# Mutating a minibinder against a Pam3 gp18 domain protein

The target is a cyanophage baseplate Pam3 plug gp18 domain-containing protein from Bacillota.

Target sequence: MASVVIPLTPGTNQSLSCTLPVDSRNITLMFQFTYNSIGGYWFMTVKDKTGTVLLDGVPLVTGQYPAANLLRQYQYLGIGSAYVVPASSALTGDPDFNSLGSDYVLVWSDTAA

Starting binder: NRERERERRARELRERILRNLAEFFKGYPGARLSDRELADGSLRVIVTVDGQTFINIFDLENQ

All structures and outcomes here are computed rather than measured, so real binding may differ.

## Trial 1

Q: The binder's loop residue Q63 touches target T12 and hydrogen-bonds to it and to the backbone of target N13. Does the Q63→F variant hold onto the target as well as before?

A: No, it is predicted to hold on far less well, with no reliable placement. Phenylalanine's side chain cannot form those hydrogen bonds, which may be why. The starting design remains the running best.

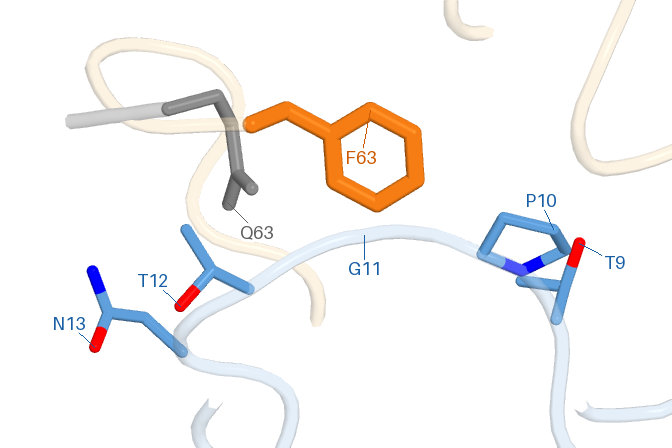
Q63→F near target T12 and N13, with the old side chain gray, the new one orange and target residues blue. The close-ups each come from a single predicted structure, whose polar contacts are dashed; a bond that most other predictions lack is treated as absent in the text.

## Trial 2

Q: On the binder's helix, N20 touches target T9 and P10. On its third strand, Q52 touches target V4, while N56 meets target L16 and hydrogen-bonds to the backbone of target P7. What's the verdict on N20→M, Q52→W and N56→W?

A: Unfavourable, with much weaker predicted binding and no dependable pose. Three larger side chains may crowd the interface, though none can be singled out.

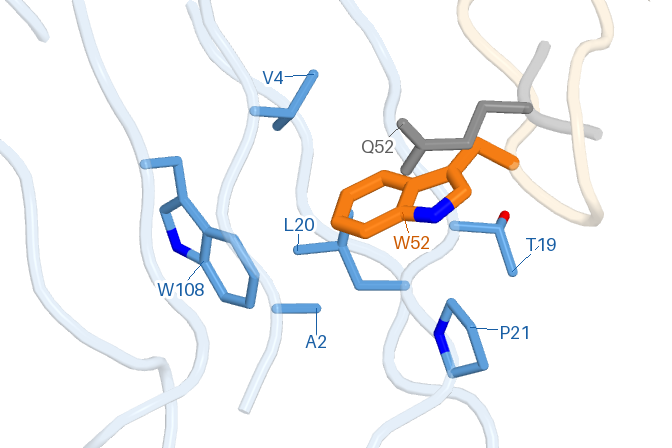
Q52→W with target V4, T19, L20 and P21.

## Trial 3

Q: The binder's helix residue F25 rests on target P7. On the third strand, Q52 touches target V4, and F54 covers target V4, P7, L16 and C18. Briefly: what do F25→V, Q52→Y and F54→M do to binding?

A: They are predicted to impair it severely, leaving the binder's position uncertain. Removing both aromatic rings around target P7 is a plausible cause.

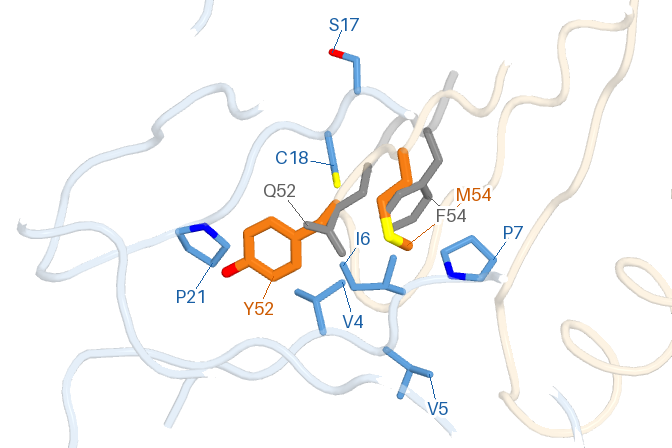
F54→M and Q52→Y with target V4, P7, C18 and P21.

## Trial 4

Q: On the binder's helix, R16 hydrogen-bonds to the target backbone at P10 and G11, and L21 grazes target P7 and T9. Binder Q63 bonds to target T12 and N13. How do R16→Y, L21→A and Q63→D change binding?

A: They greatly erode predicted binding, and no trustworthy pose emerges. Disturbing two sets of hydrogen bonds to the same target loop may be responsible.

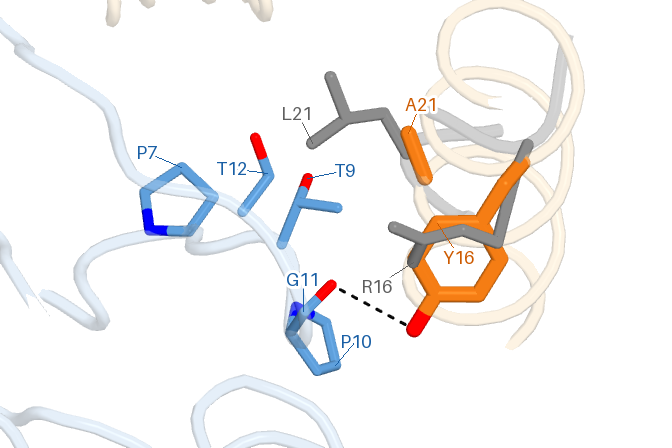
R16→Y and L21→A with target P7, T9, P10 and G11.

## Trial 5

Q: I57, on the binder's third strand, pairs backbone to backbone with target S15. Does the I57→T variant hold on as well as the running best?

A: No, it is predicted to hold on less well. The pairing survives, and binder N20 and N56 gain hydrogen bonds to target T9 and Q14, respectively. However, binder R16 loses its bonds to target P10 and G11, so the cost may be indirect.

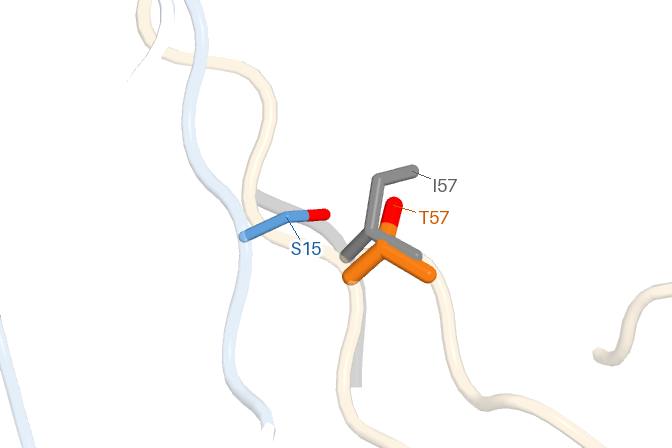
I57→T beside target S15.

## Trial 6

Q: The binder's helix residue I17 touches target T9 and T12. On the third strand, I57 pairs with target S15, and F58 lies against target T9, T12 and Q14. What's the verdict on I17→L, I57→K and F58→R?

A: Unfavourable: predicted binding is far weaker, and the pose is unresolved. A flexible, charged arginine may replace the ring's packing poorly, though the other mutations could contribute.

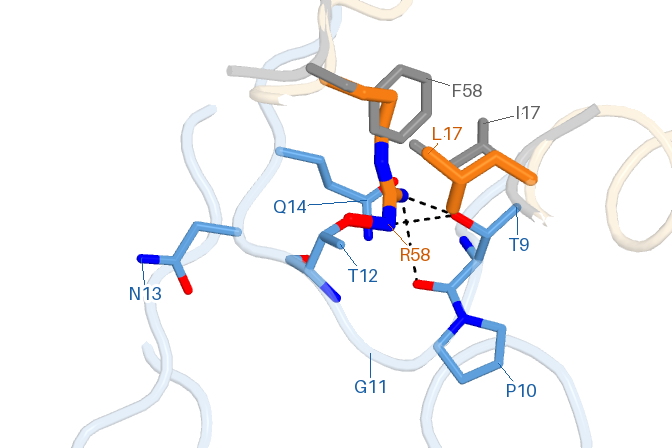
F58→R and I17→L with target T9, T12 and Q14.

## Trial 7

Q: F24, on the binder's helix, sits against target V5 and P7. Briefly: F24→L and binding?

A: It improves predicted binding. Leucine keeps both contacts. Binder L21 and V47 now pack against target P7, and binder F25 reaches target V5, although binder F54 leaves target L16. A smaller hydrophobic side chain probably lets its neighbours settle closer to this nonpolar patch. F24→L is carried forward in the running best.

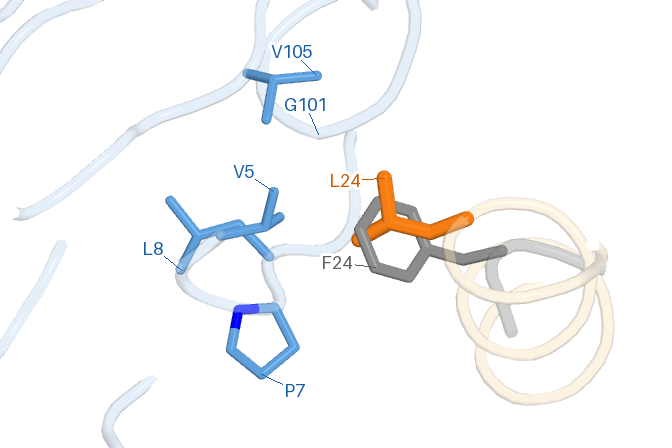
F24→L with target V5, P7 and V105.

## Trial 8

Q: The binder's strand residue F54 now contacts target V4, I6, P7, C18 and L20. How does F54→L change binding?

A: It sharply erodes predicted binding, and the binder cannot be placed reliably. Leucine is also hydrophobic, so this broad patch seems to need the ring's size and shape as well.

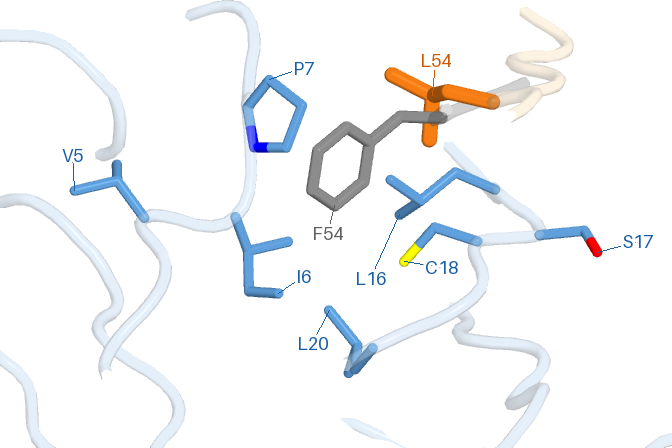
F54→L with target I6, P7, C18 and L20.

## Trial 9

Q: Binder L24 touches target V5 and P7, binder I57 pairs with target S15, and binder F58 meets target T9, T12 and Q14. With L24→Q, I57→A and F58→H, does the binder hold on as well?

A: No, its predicted hold is far weaker. Q24 hydrogen-bonds to the target backbone at L8 and G101, A57 keeps the pairing, and H58 retains only target Q14. The new polar bonds apparently cannot repay the lost packing.

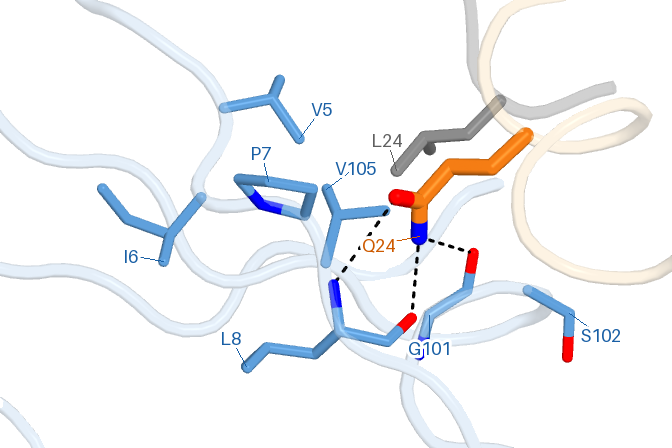
L24→Q with target V5, P7, L8 and G101.

## Trial 10

Q: The binder's L24 and F25 both cover target V5 and P7, while its F58 leans on target T9, T12 and Q14. What's the verdict on L24→Y, F25→I and F58→W?

A: Unfavourable, with far weaker modelled binding and no credible pose. All three side chains remain largely hydrophobic, which suggests a problem of fit.

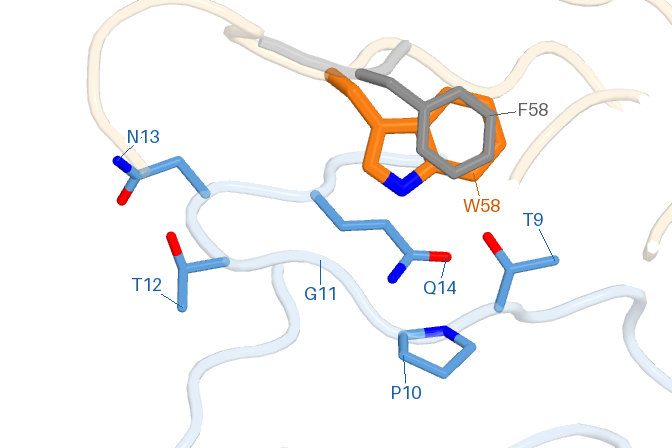
F58→W with target T9, T12 and Q14.

## Trial 11

Q: Along the binder's third strand, F54 covers the patch around target C18, N56 bonds to the backbone of target P7, and I57 pairs with target S15. Briefly: what do F54→M, N56→L and I57→D do to binding?

A: They are expected to impair it greatly, and no clear pose results. The lost ring, the lost amide and aspartate's poor strand-forming tendency could each contribute.

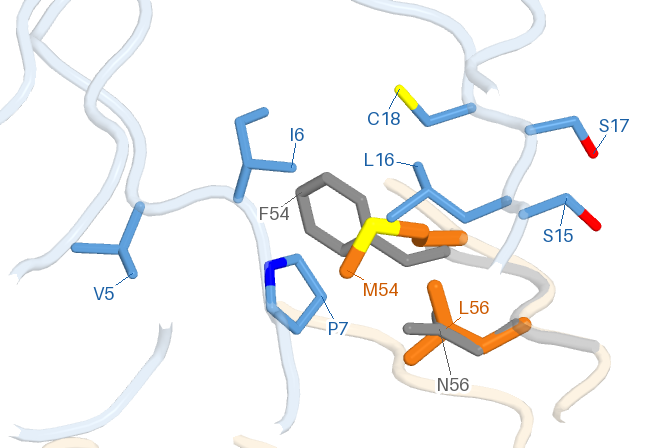
F54→M and N56→L near target P7, L16 and C18, with the variant laid onto the earlier design's pose.

## Trial 12

Q: N20, on the binder's helix, rests against target T9 and P10. How does N20→V change binding?

A: It strongly erodes predicted binding. Valine keeps both contacts and binder F54 regains target L16, so the contacts do not explain the drop. Possibly valine's branched, nonpolar side chain suits neither the helix nor the polar groups of the target loop.

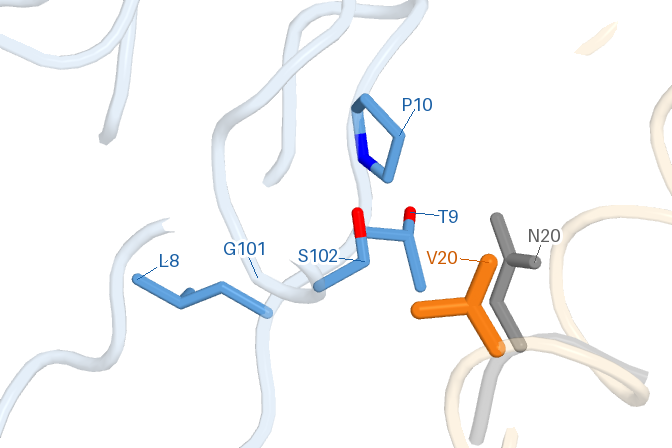
N20→V with target L8, T9, P10 and G101.

## Trial 13

Q: Binder F54 spans the patch around target C18, binder N56 engages target P7 and L16, and binder I57 pairs with target S15. Does the hold survive F54→T, N56→S and I57→S?

A: No, it is predicted to weaken greatly. The pose shifts, T54 and S56 only skim the target, and S57 pairs with target S17 instead. Binder L24, F25 and V47 all leave target P7. The larger side chains may have kept the strands in register.

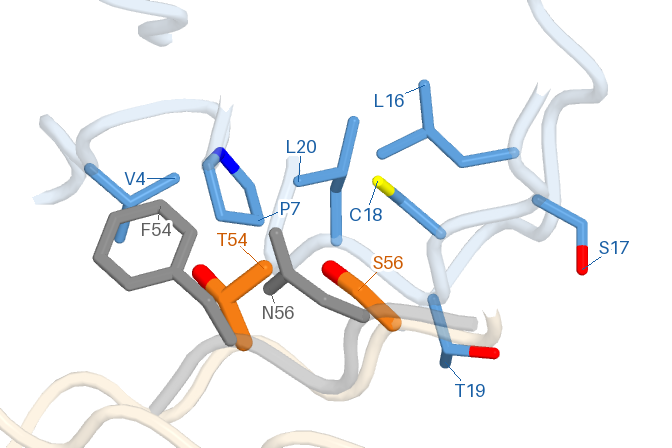
F54→T and N56→S near target V4, P7, L16 and C18, with the old binder laid onto the new pose.

## Trial 14

Q: The binder's strand residue F58 lies across target T9, T12 and Q14. What's the verdict on F58→N?

A: Unfavourable, with much weaker predicted binding. The binder adopts a different pose in which N58 has no lasting target contact. The ring probably anchors this end of the strand against the threonines' nonpolar surfaces.

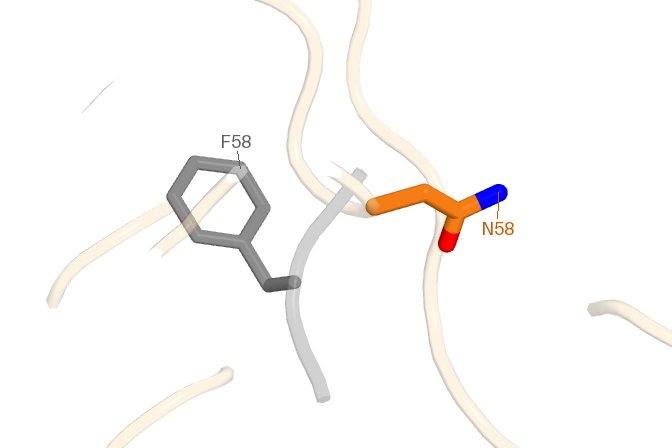
F58→N, with the old binder laid onto the new pose and no target residue close enough to draw.

## Trial 15

Q: On the binder, L21 touches target P7, Q52 brushes target V4 and T19 to P21, and F58 meets target T9, T12 and Q14. Briefly: what do L21→V, Q52→H and F58→S do to binding?

A: They badly impair predicted binding, leaving no reliable pose. Shrinking two hydrophobic side chains may open gaps, but this trial cannot separate the effects.

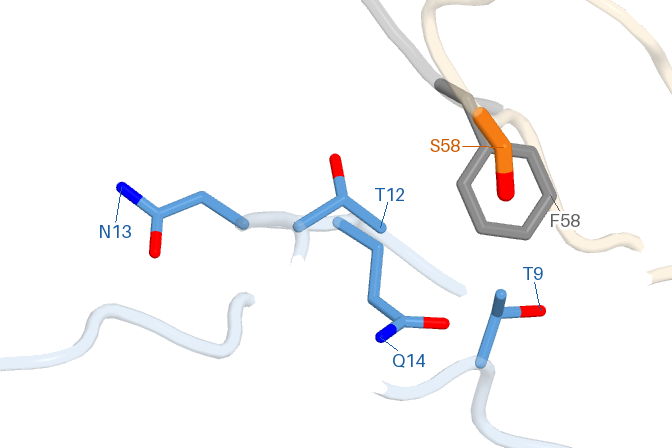
F58→S with target T9, T12, N13 and Q14.

## Trial 16

Q: In the running best, F58 contacts target T9, T12 and Q14. How does F58→S alone change binding?

A: It heavily erodes predicted binding, again without a dependable pose. This mutation is enough by itself to cause a large loss. Like asparagine, serine is presumably too small and polar to replace the ring.

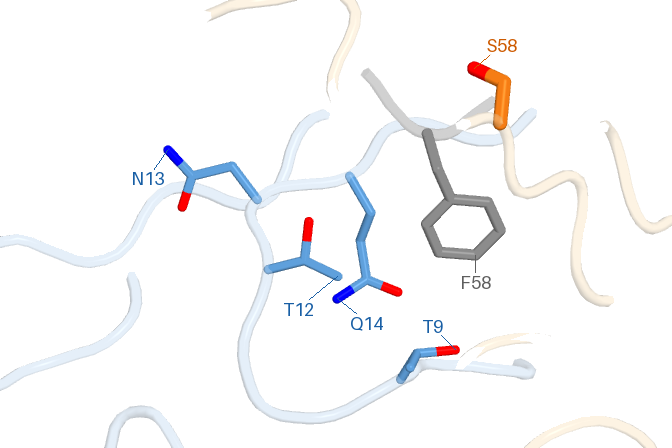
F58→S near target T9, T12 and Q14, with the variant laid onto the earlier design's pose.

## Trial 17

Q: Binder F25 touches target V5 and P7, V47 on the binder's second strand touches target P7, and binder Q52 grazes target V4 and T19 to P21. With F25→Y, V47→T and Q52→L, does the binder hold on as well?

A: No, it is predicted to hold on far less well. Y25 adds a hydrogen bond to the backbone of target V5, T47 keeps its contact, and L52 packs against target V4 and P21. Yet binder R16, N20 and F58 each lose a contact along target P10 to T12. Those losses, or burying hydroxyls beside the proline, may outweigh the gains.

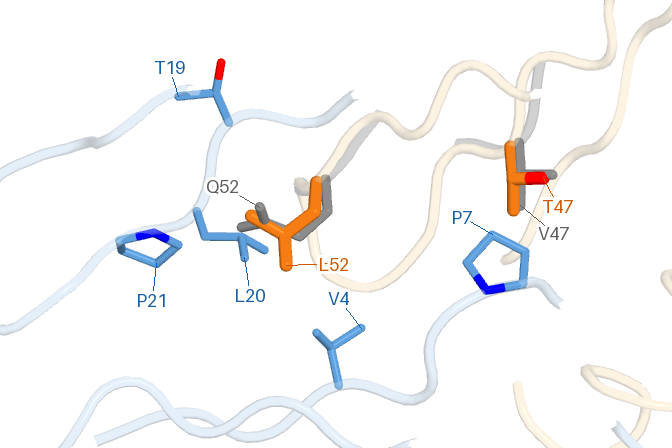
Q52→L and V47→T with target V4, P7 and P21.

## Trial 18

Q: The binder's strand residue N56 hydrogen-bonds to the backbone of target P7 and touches target L16. What's the verdict on N56→T?

A: Unfavourable, with far weaker computed binding. T56 touches target Q14 and L16 but lacks the hydrogen bond, and binder F25, V47 and F54 each lose a contact. Asparagine's longer reach may help seat the surrounding hydrophobic cluster.

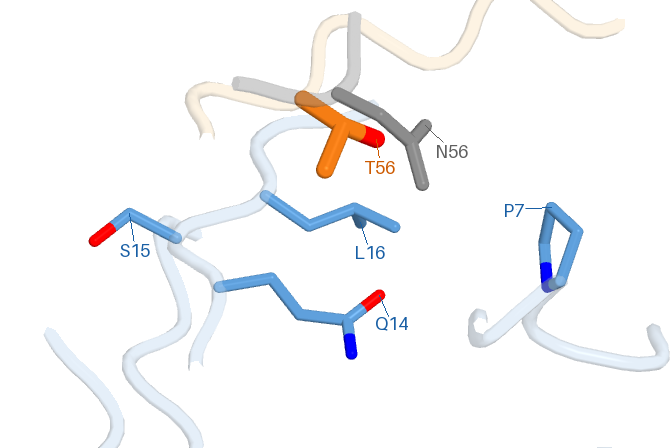
N56→T with target P7, Q14 and L16.

## Trial 19

Q: On the binder, helix residue I17 touches target T9, strand residue I55 pairs with target S17, and loop residue D59 makes no consistent contact. Briefly: what do I17→V, I55→D and D59→A do to binding?

A: They greatly improve predicted binding, and all three join the running best. V17 and D55 keep the old contacts, while the backbone of A59 hydrogen-bonds to target T12 and N13. Binder L13 reaches target T12, and binder N20 bonds to target T9 and the backbone of target L8. Some packing on target I6, P7 and P10 is lost. Extending the backbone pairing into the target loop may explain the gain, but no single mutation can be credited.

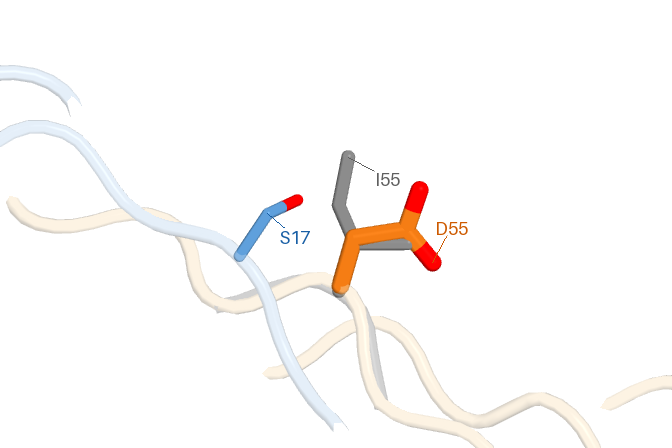
I55→D beside target S17.

## What this target wants

The overall best design carries I17→V, F24→L, I55→D and D59→A. It is predicted to bind far better than the start, with a confidently modelled interface.

Final binder: NRERERERRARELRERVLRNLAELFKGYPGARLSDRELADGSLRVIVTVDGQTFDNIFALENQ

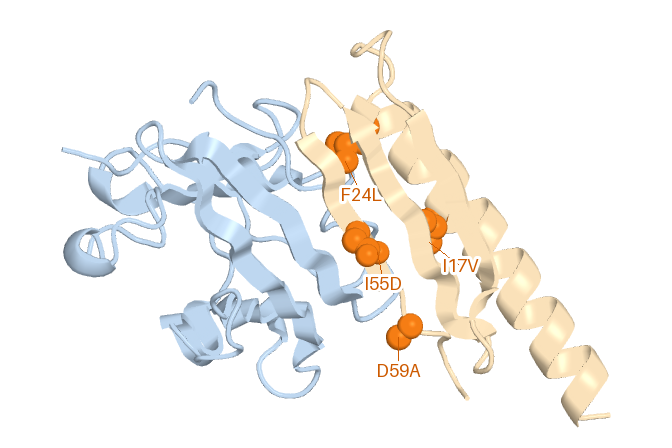
The final complex, with the target pale blue, the binder pale orange and side chains that differ from the start as orange spheres.

The predictions favour a binder whose backbone at positions 55, 57 and 59 pairs with target S17, S15 and N13. Side chains still matter here: isoleucine outperforms threonine at 57, and the best design has aspartate at 55 and alanine at 59. Two phenylalanines appear to anchor the strand, F54 on target V4, P7, C18 and L20, and F58 on target T9, T12 and Q14.

Around target V5 and P7, the predictions favour a snug hydrophobic cluster of binder L21, L24, F25 and V47, with leucine preferred to phenylalanine at 24. The target loop from L8 to G11 suits hydrogen-bonding partners such as binder R16 and N20. Asparagine is also favoured at binder position 56, although in the final model it only packs against target L16.

The changes to avoid, on these predictions, are shrinking either anchoring ring, putting valine at 20 or threonine at 56, and trading hydrophobic packing for extra hydrogen bonds.